User: The target is a DUF4440 domain-containing protein from Valvatida: MEGAKAAIEAKKAEWKRHFEENNLKAIGEIYAVDCKLLPHGKPTVHGRHDIPDGLKELRMKGTTSLSWETDELGPMTGNGDVIFELGNYKFLKSDGSSVTEGKHVVIWKKASNGYEMYIDIFNENK
The starting minibinder is: MTAEERFERVIASLDGTKNPLEDKKRLLILFKPLFGVTDISDEEVEKASDDEFKDVIKFLAKAAQ

Predicted structure:
């Protein structure tokens, strides 16, 4: 569990760095090949190759950075192969104003190179 | 926590969103293939009331053990 937490936090830091560098293709490598991305109010994005296109609308709305808070990480299976992450997100413009913010749920799957995002859902707060 | 309590916690985390019922249904539908649950159709999840989510969660928790 301690090693899994460290690996997941490293992947989240990579995600943030790639997004802030506008390297959406590199973000895709954090996801499982058969991943699902569920942006608020948008159709499900299926598969790693489509992640960059699925995130383009955030860039078109002026998003240049993000802020995350992790509320909880925990195993969904006894062996730790599937781990849930609960938290809050803000997608921000360069002036610090919010484009969208809400809650995220990420389901991580253990892979040969650590953990990969399998389900990534984010939904706006009321 | 039990497996059932873990699923309940994950699903309940969506209570603060704009469309919690819809968000919960979308996530439950994705959990079925992830944990190999075939006994409940996507249509049954979409038609489920909040009370019926407990039954879906029980199937998922059993499969995840």
């Amino acid at each position: 569990m301690e090693g899994a937490k460290a690996a997941i936090e490293a992947k989240k830091a990579e995600w943030k760095r790639h997004f802030e560098e506008n390297n959406l293709k590199a973000i895709g490598e954090i996801y499982a090949v058969d991943c699902k991305l569920l942006p608020h109010g948008k159709p499900t994005v299926h598969g790693r190759h489509d992640i960059p296109d699925g995130l383009k609308e955030l860039r078109m709305k002026g998003t240049t950075s993000l802020s995350w808070e992790t509320d909880e990480l925990g195993p969904m299976t006894g062996n730790g192969d599937v781990i849930f992450e609960l938290g809050n997100y803000k997608f921000l413009k360069s002036d610090g104003s919010s484009v969208t913010e809400g809650k995220h749920v990420v389901i991580w799957k253990k892979a040969s190179n650590g953990y990969e995002m399998y389900i990534d859902i984010f939904n706006e707060n009321k | 926590m039990t497996a059932e309590e873990r699923f309940e916690r994950v699903i309940a985390s969506l209570d603060g969103t704009k469309n919690p019922l819809e968000d919960k249904k979308r996530l439950l539908i994705l959990f079925k293939p992830l944990f190999g649950v075939t006994d409940i159709s996507d249509e049954e999840v979409e038609k489920a009331s909040d009370d019926e989510f407990k039954d879906v969660i029980k199937f998922l928790a059993k499969a995840a053990q």

Reply: All structures and outcomes here are computed predictions, not experimental measurements.

User: With the starting binder as the baseline, do you estimate that F7→Y + L34→F strengthens, weakens or preserves binding?

Reply: Weakens it greatly, by this estimate. Binder F7, in helix 1, rests against target M76, and L34, in helix 2, against target K109 and Y118. The variant cannot be placed reliably. The added hydroxyl or the bulkier ring may fit poorly, but their effects are not separable.

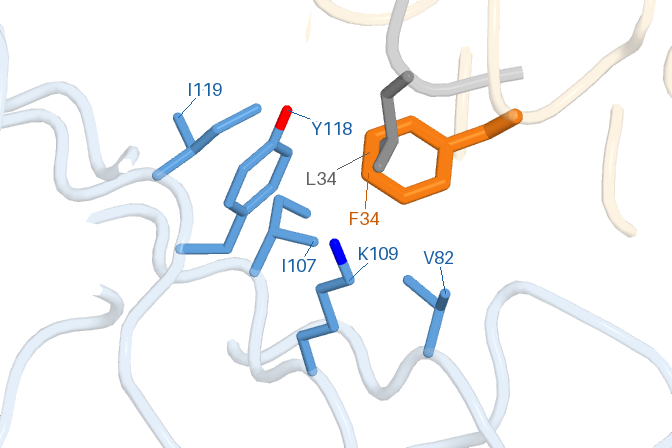
L34→F near target K109 and Y118, with the old side chain gray, the new one orange and target residues blue. These views use one predicted model apiece and draw its polar contacts as dashes; only those that persist from model to model count as bonds in the text.

User: Can F31→H be regarded as beneficial?

Reply: No, it is predicted to be highly detrimental. F31, in helix 2, lies against target M76, I107 and I119. Histidine yields no dependable pose, probably because its polar ring suits this greasy patch badly.

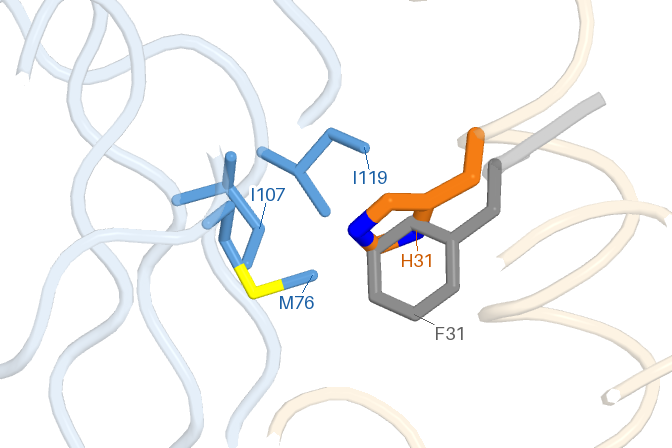
F31→H beside target M76, I107 and I119.

User: Should L14→E + T17→H be considered a gain-of-binding variant?

Reply: No, predicted binding falls sharply. Binder L14 grazes target V105 and N123, while loop residue T17 leans on N123. The variant's placement is uncertain. Charge near the valine or crowding in the loop could be responsible.

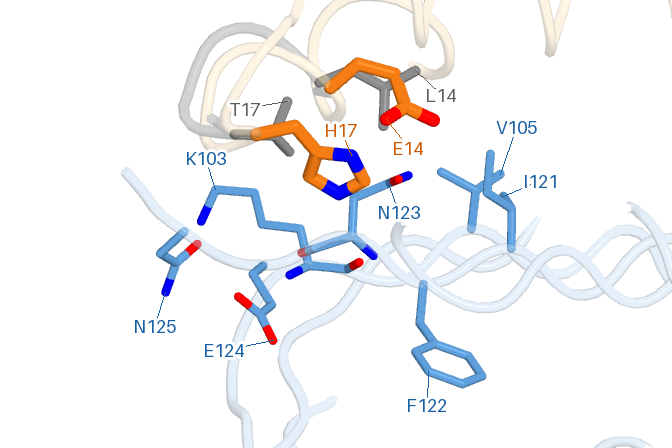
L14→E + T17→H, laid onto the baseline pose, near target V105 and N123.

User: How does F35→L change affinity?

Reply: It is expected to lower it greatly. F35, in helix 2, contacts target M76 and V82, and leucine gives no trustworthy pose. Hydrophobicity alone seems insufficient, so the ring's size or shape may matter.

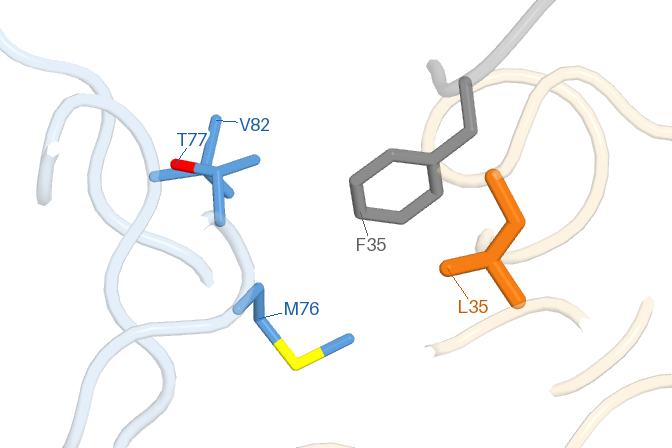
F35→L beside target M76, T77 and V82.

User: Tag the L30→R variant: better, worse or tie.

Reply: A predicted tie, so the baseline stays. Arginine keeps this helix 2 position's packing against target K36, L38 and I119, though it brings positive charge near K36. Binder R26 gains a hydrogen bond to the target's P39 backbone, while binder F31 loses target M76. These changes may offset each other.

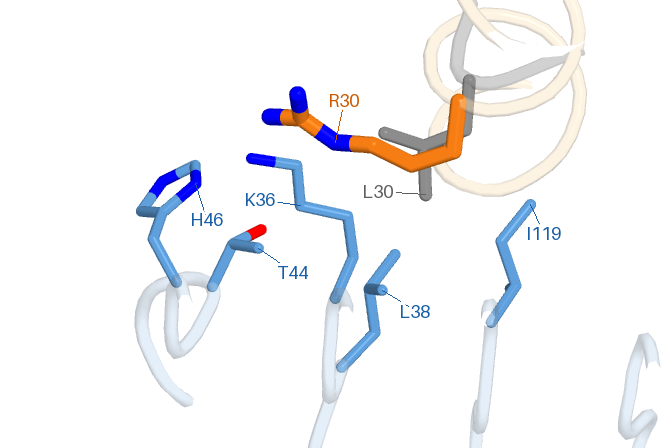
L30→R among target K36, L38 and I119.

User: What is your best estimate of how D15→W affects binding?

Reply: Much weaker, by this estimate. Loop residue D15 only brushes target K126, whereas tryptophan lies against target K103. The contacts do not explain the loss.

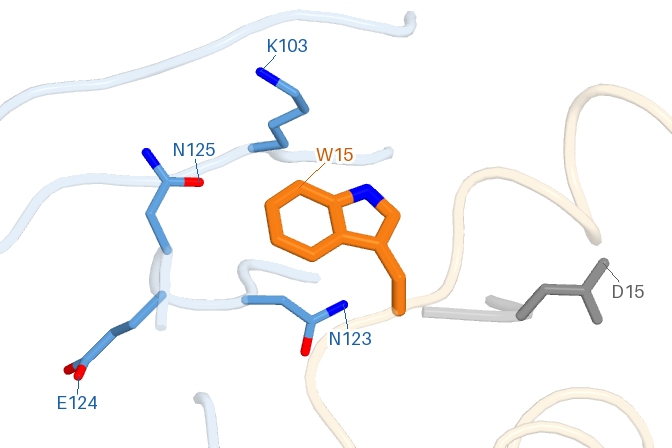
D15→W near target K103, with the old binder laid onto the new pose.

User: Is R6→E beneficial for engaging the target?

Reply: No, it is strongly detrimental in the prediction. R6, in helix 1, makes only glancing contact with target P75 and M76, yet glutamate leaves no reliable pose. Repulsion from nearby target E72 is a possible cause.

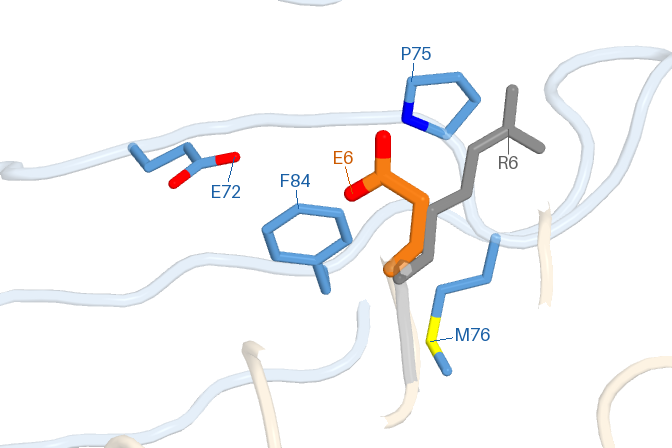
R6→E near target E72, P75 and M76.

User: Does F35→Q count as a gain of binding?

Reply: No, it is a large predicted loss. With glutamine replacing the ring against target M76 and V82, no convincing complex emerges. Since leucine also fails, this position appears to favor a large aromatic side chain.

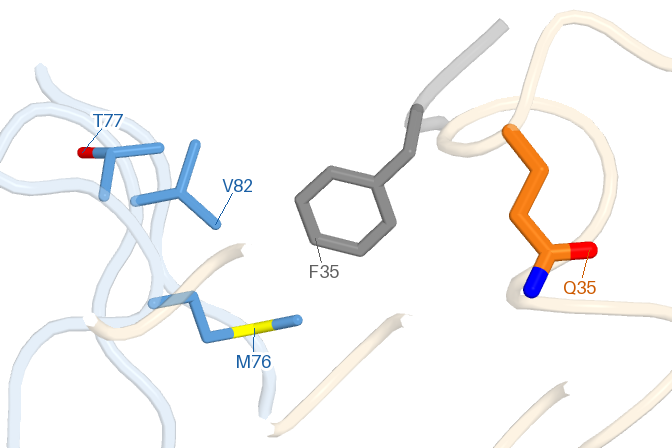
F35→Q beside target M76, T77 and V82.

User: What does R26→T do to affinity?

Reply: It leaves predicted affinity about unchanged, and is not kept. R26, in helix 2, contacts target L38 and hydrogen-bonds to the target's K42 backbone. Threonine merely skims L38, suggesting that those interactions are dispensable.

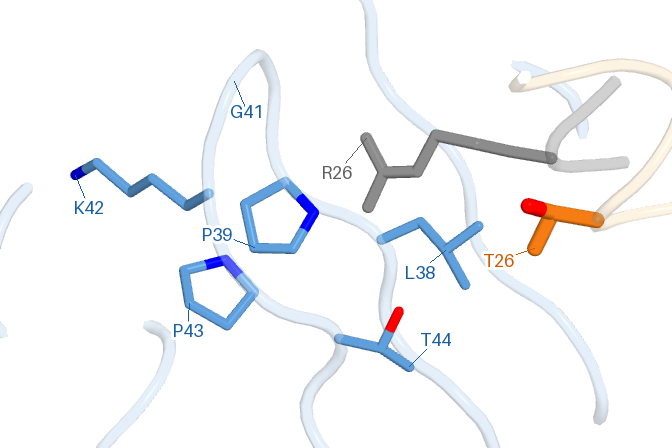
R26→T near target L38 and K42.

User: Is V10→E + L27→V better, worse or a tie?

Reply: Far worse, as modelled. Binder V10 sits against target F84 and L86, and binder L27 against target V105 and I119. The variant has no well-defined placement. Burying a charge, shortening a hydrophobic side chain, or both could explain it.

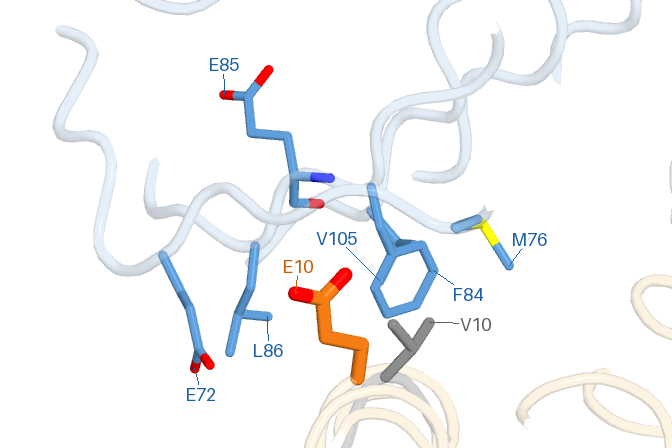
V10→E beside target F84 and L86.

User: Would you estimate that T17→I + K18→E strengthens, weakens or preserves binding?

Reply: Roughly preserves it, by this estimate, so the baseline stands. Isoleucine retains threonine's contact with target N123. Binder K18's salt bridge and backbone hydrogen bond with target E124 disappear, and glutamate only grazes target H40 and K126. Binder L27 gains contact with target I121, perhaps compensating.

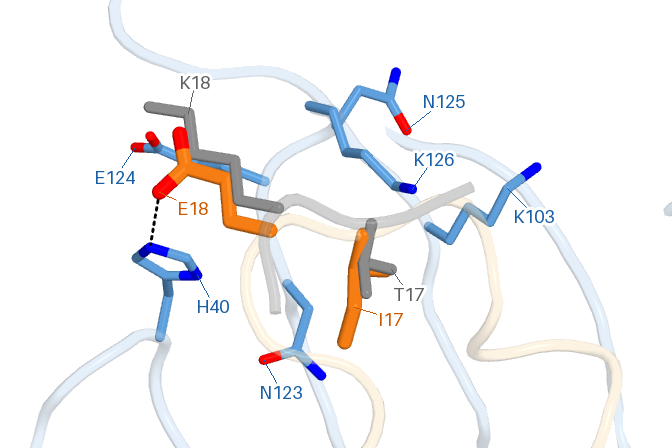
T17→I + K18→E near target H40, N123, E124 and K126.

User: Can L27→F be regarded as beneficial?

Reply: No, the computed effect is severely detrimental. Leucine contacts target V105 and I119, but phenylalanine keeps only I119, and the binder shifts. Binder R6 replaces R9 in the salt bridge to target E72, and binder T17 leaves target N123. The ring seems too bulky for this helix 2 site.

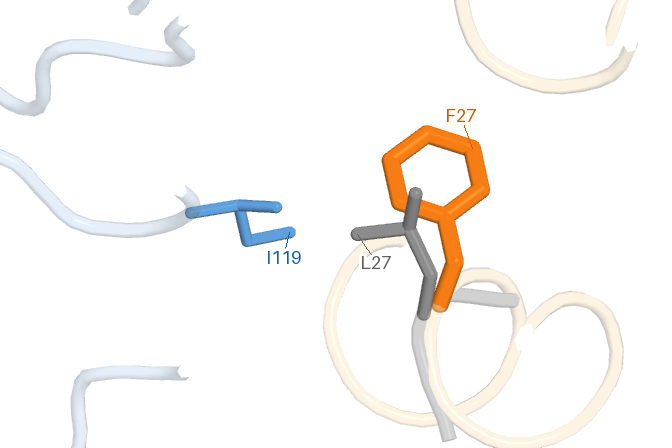
L27→F beside target I119, with the old binder laid onto the new pose.

User: Is F31→Y + L34→N a gain-of-binding variant?

Reply: No, modelled binding drops steeply, with no credible pose. Both substitutions add polarity where binder side chains pack: F31 against target M76, I107 and I119, and L34 against target K109 and Y118. Either could do the damage.

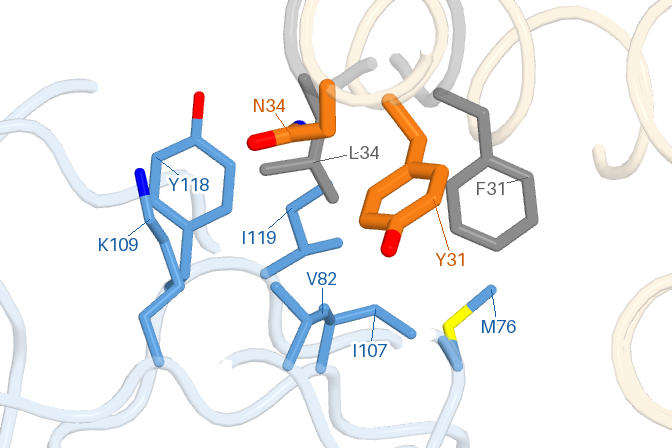
F31→Y + L34→N near target M76, I107, K109, Y118 and I119.

User: How does K18→E + L30→A change affinity?

Reply: It raises predicted affinity, and this variant becomes the baseline. Binder E18 loses lysine's salt bridge and sits near the like-charged target E124, but keeps their backbone hydrogen bond and gains a hydrogen bond to target H40. Binder A30 still touches target L38 and I119 but releases K36. Elsewhere, binder L14 settles against target V105, and binder F35 loses target M76. Neither substitution is tested alone, so the credit belongs to the pair.

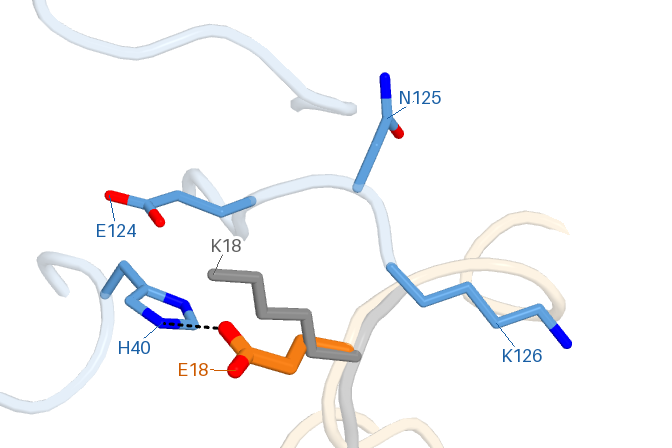
K18→E near target H40 and E124.

User: Tag S13→H against that baseline: better, worse or tie.

Reply: Far better, by prediction, and it joins the baseline. Serine, in helix 1, contacts only target L86. Histidine also reaches target G87, K103 and V105, and hydrogen-bonds to the backbones of G87 and H104. Its ring plausibly fills unused space over the strands while satisfying their polar backbone groups. Binder R26 also gains a hydrogen bond to target T44.

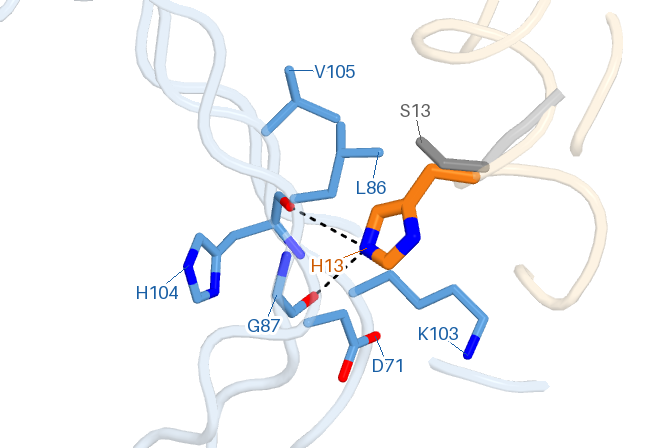
S13→H among target L86, G87, K103, H104 and V105.

User: Does D23→N + F53→L strengthen, weaken or preserve binding, in your estimate?

Reply: Strengthens it, by this estimate, and both substitutions carry forward. Binder residue 23, in helix 2, touches and hydrogen-bonds to target N123 before and after, while residue 53, in helix 4, has no lasting target contact. Binder H13 and D15 gain backbone hydrogen bonds to target K103. Removing a charge may help the neighboring loop settle, but this round cannot distinguish that from an indirect effect of F53→L.

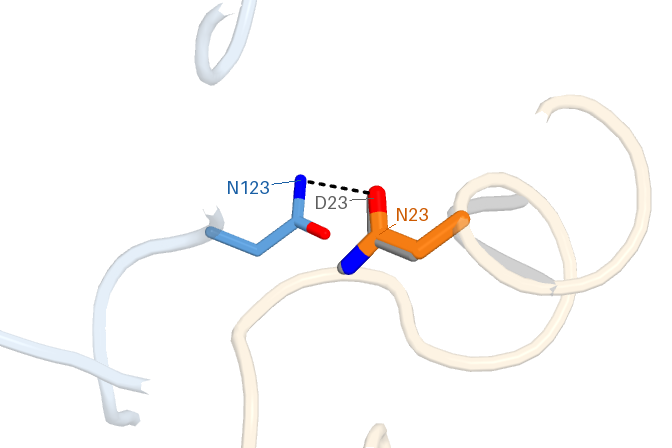
D23→N beside target N123.

User: Is T17→E beneficial for engaging the target?

Reply: No, it is predicted to be very detrimental. Threonine contacts target K103, N123 and E124. Glutamate trades E124 for N125, bonding to its backbone. Despite added packing elsewhere, binder H13 and D15 lose their hydrogen bonds to target K103, as does binder G16 to target K126. Disturbing these backbone bonds probably costs more than the new contacts return.

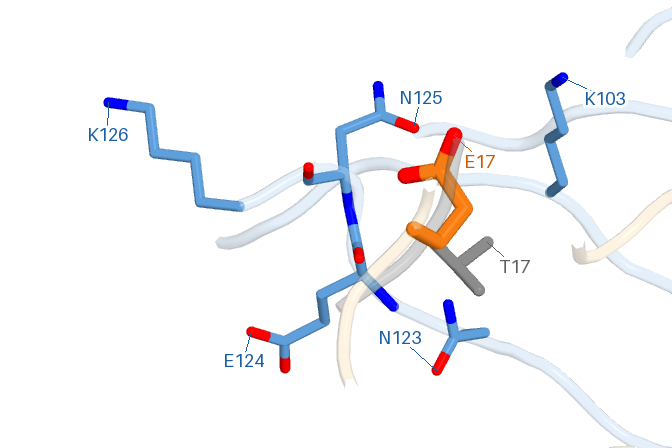
T17→E near target K103, N123, E124 and N125.

User: Which design is best overall?

Reply: The one carrying S13→H + K18→E + D23→N + L30→A + F53→L, which is predicted to bind far better than the start and has a confidently modelled interface: MTAEERFERVIAHLDGTENPLENKKRLLIAFKPLFGVTDISDEEVEKASDDELKDVIKFLAKAAQ

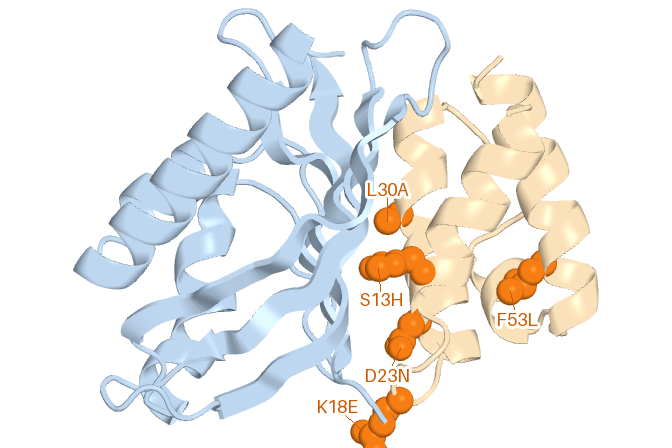
The final complex, with the target pale blue, the binder pale orange and the substituted side chains as orange spheres.

User: What does this target want from a binder?

Reply: The predictions favor hydrophobic packing across the target's strands and the adjoining M76 loop. Binder F31 covers target M76, I107 and I119, binder F35 appears to need its ring against target V82, and binder L27 offers a moderate size against target V105 and I119. Binder F7, V10 and L34 extend this surface, though they are changed only in pairs.

Beside that patch, the predictions favor hydrogen bonds to the target's backbone. Histidine at binder position 13 is the clearest gain, and the following loop bonds to target K103, E124 and K126. Binder E18 with A30, and N23 with L53, help as pairs, while positions 26 and 30 tolerate quite different side chains.

They argue against polar replacements at binder positions 31 and 35, bulky rings at 15 and 27, and glutamate at 6 or 17.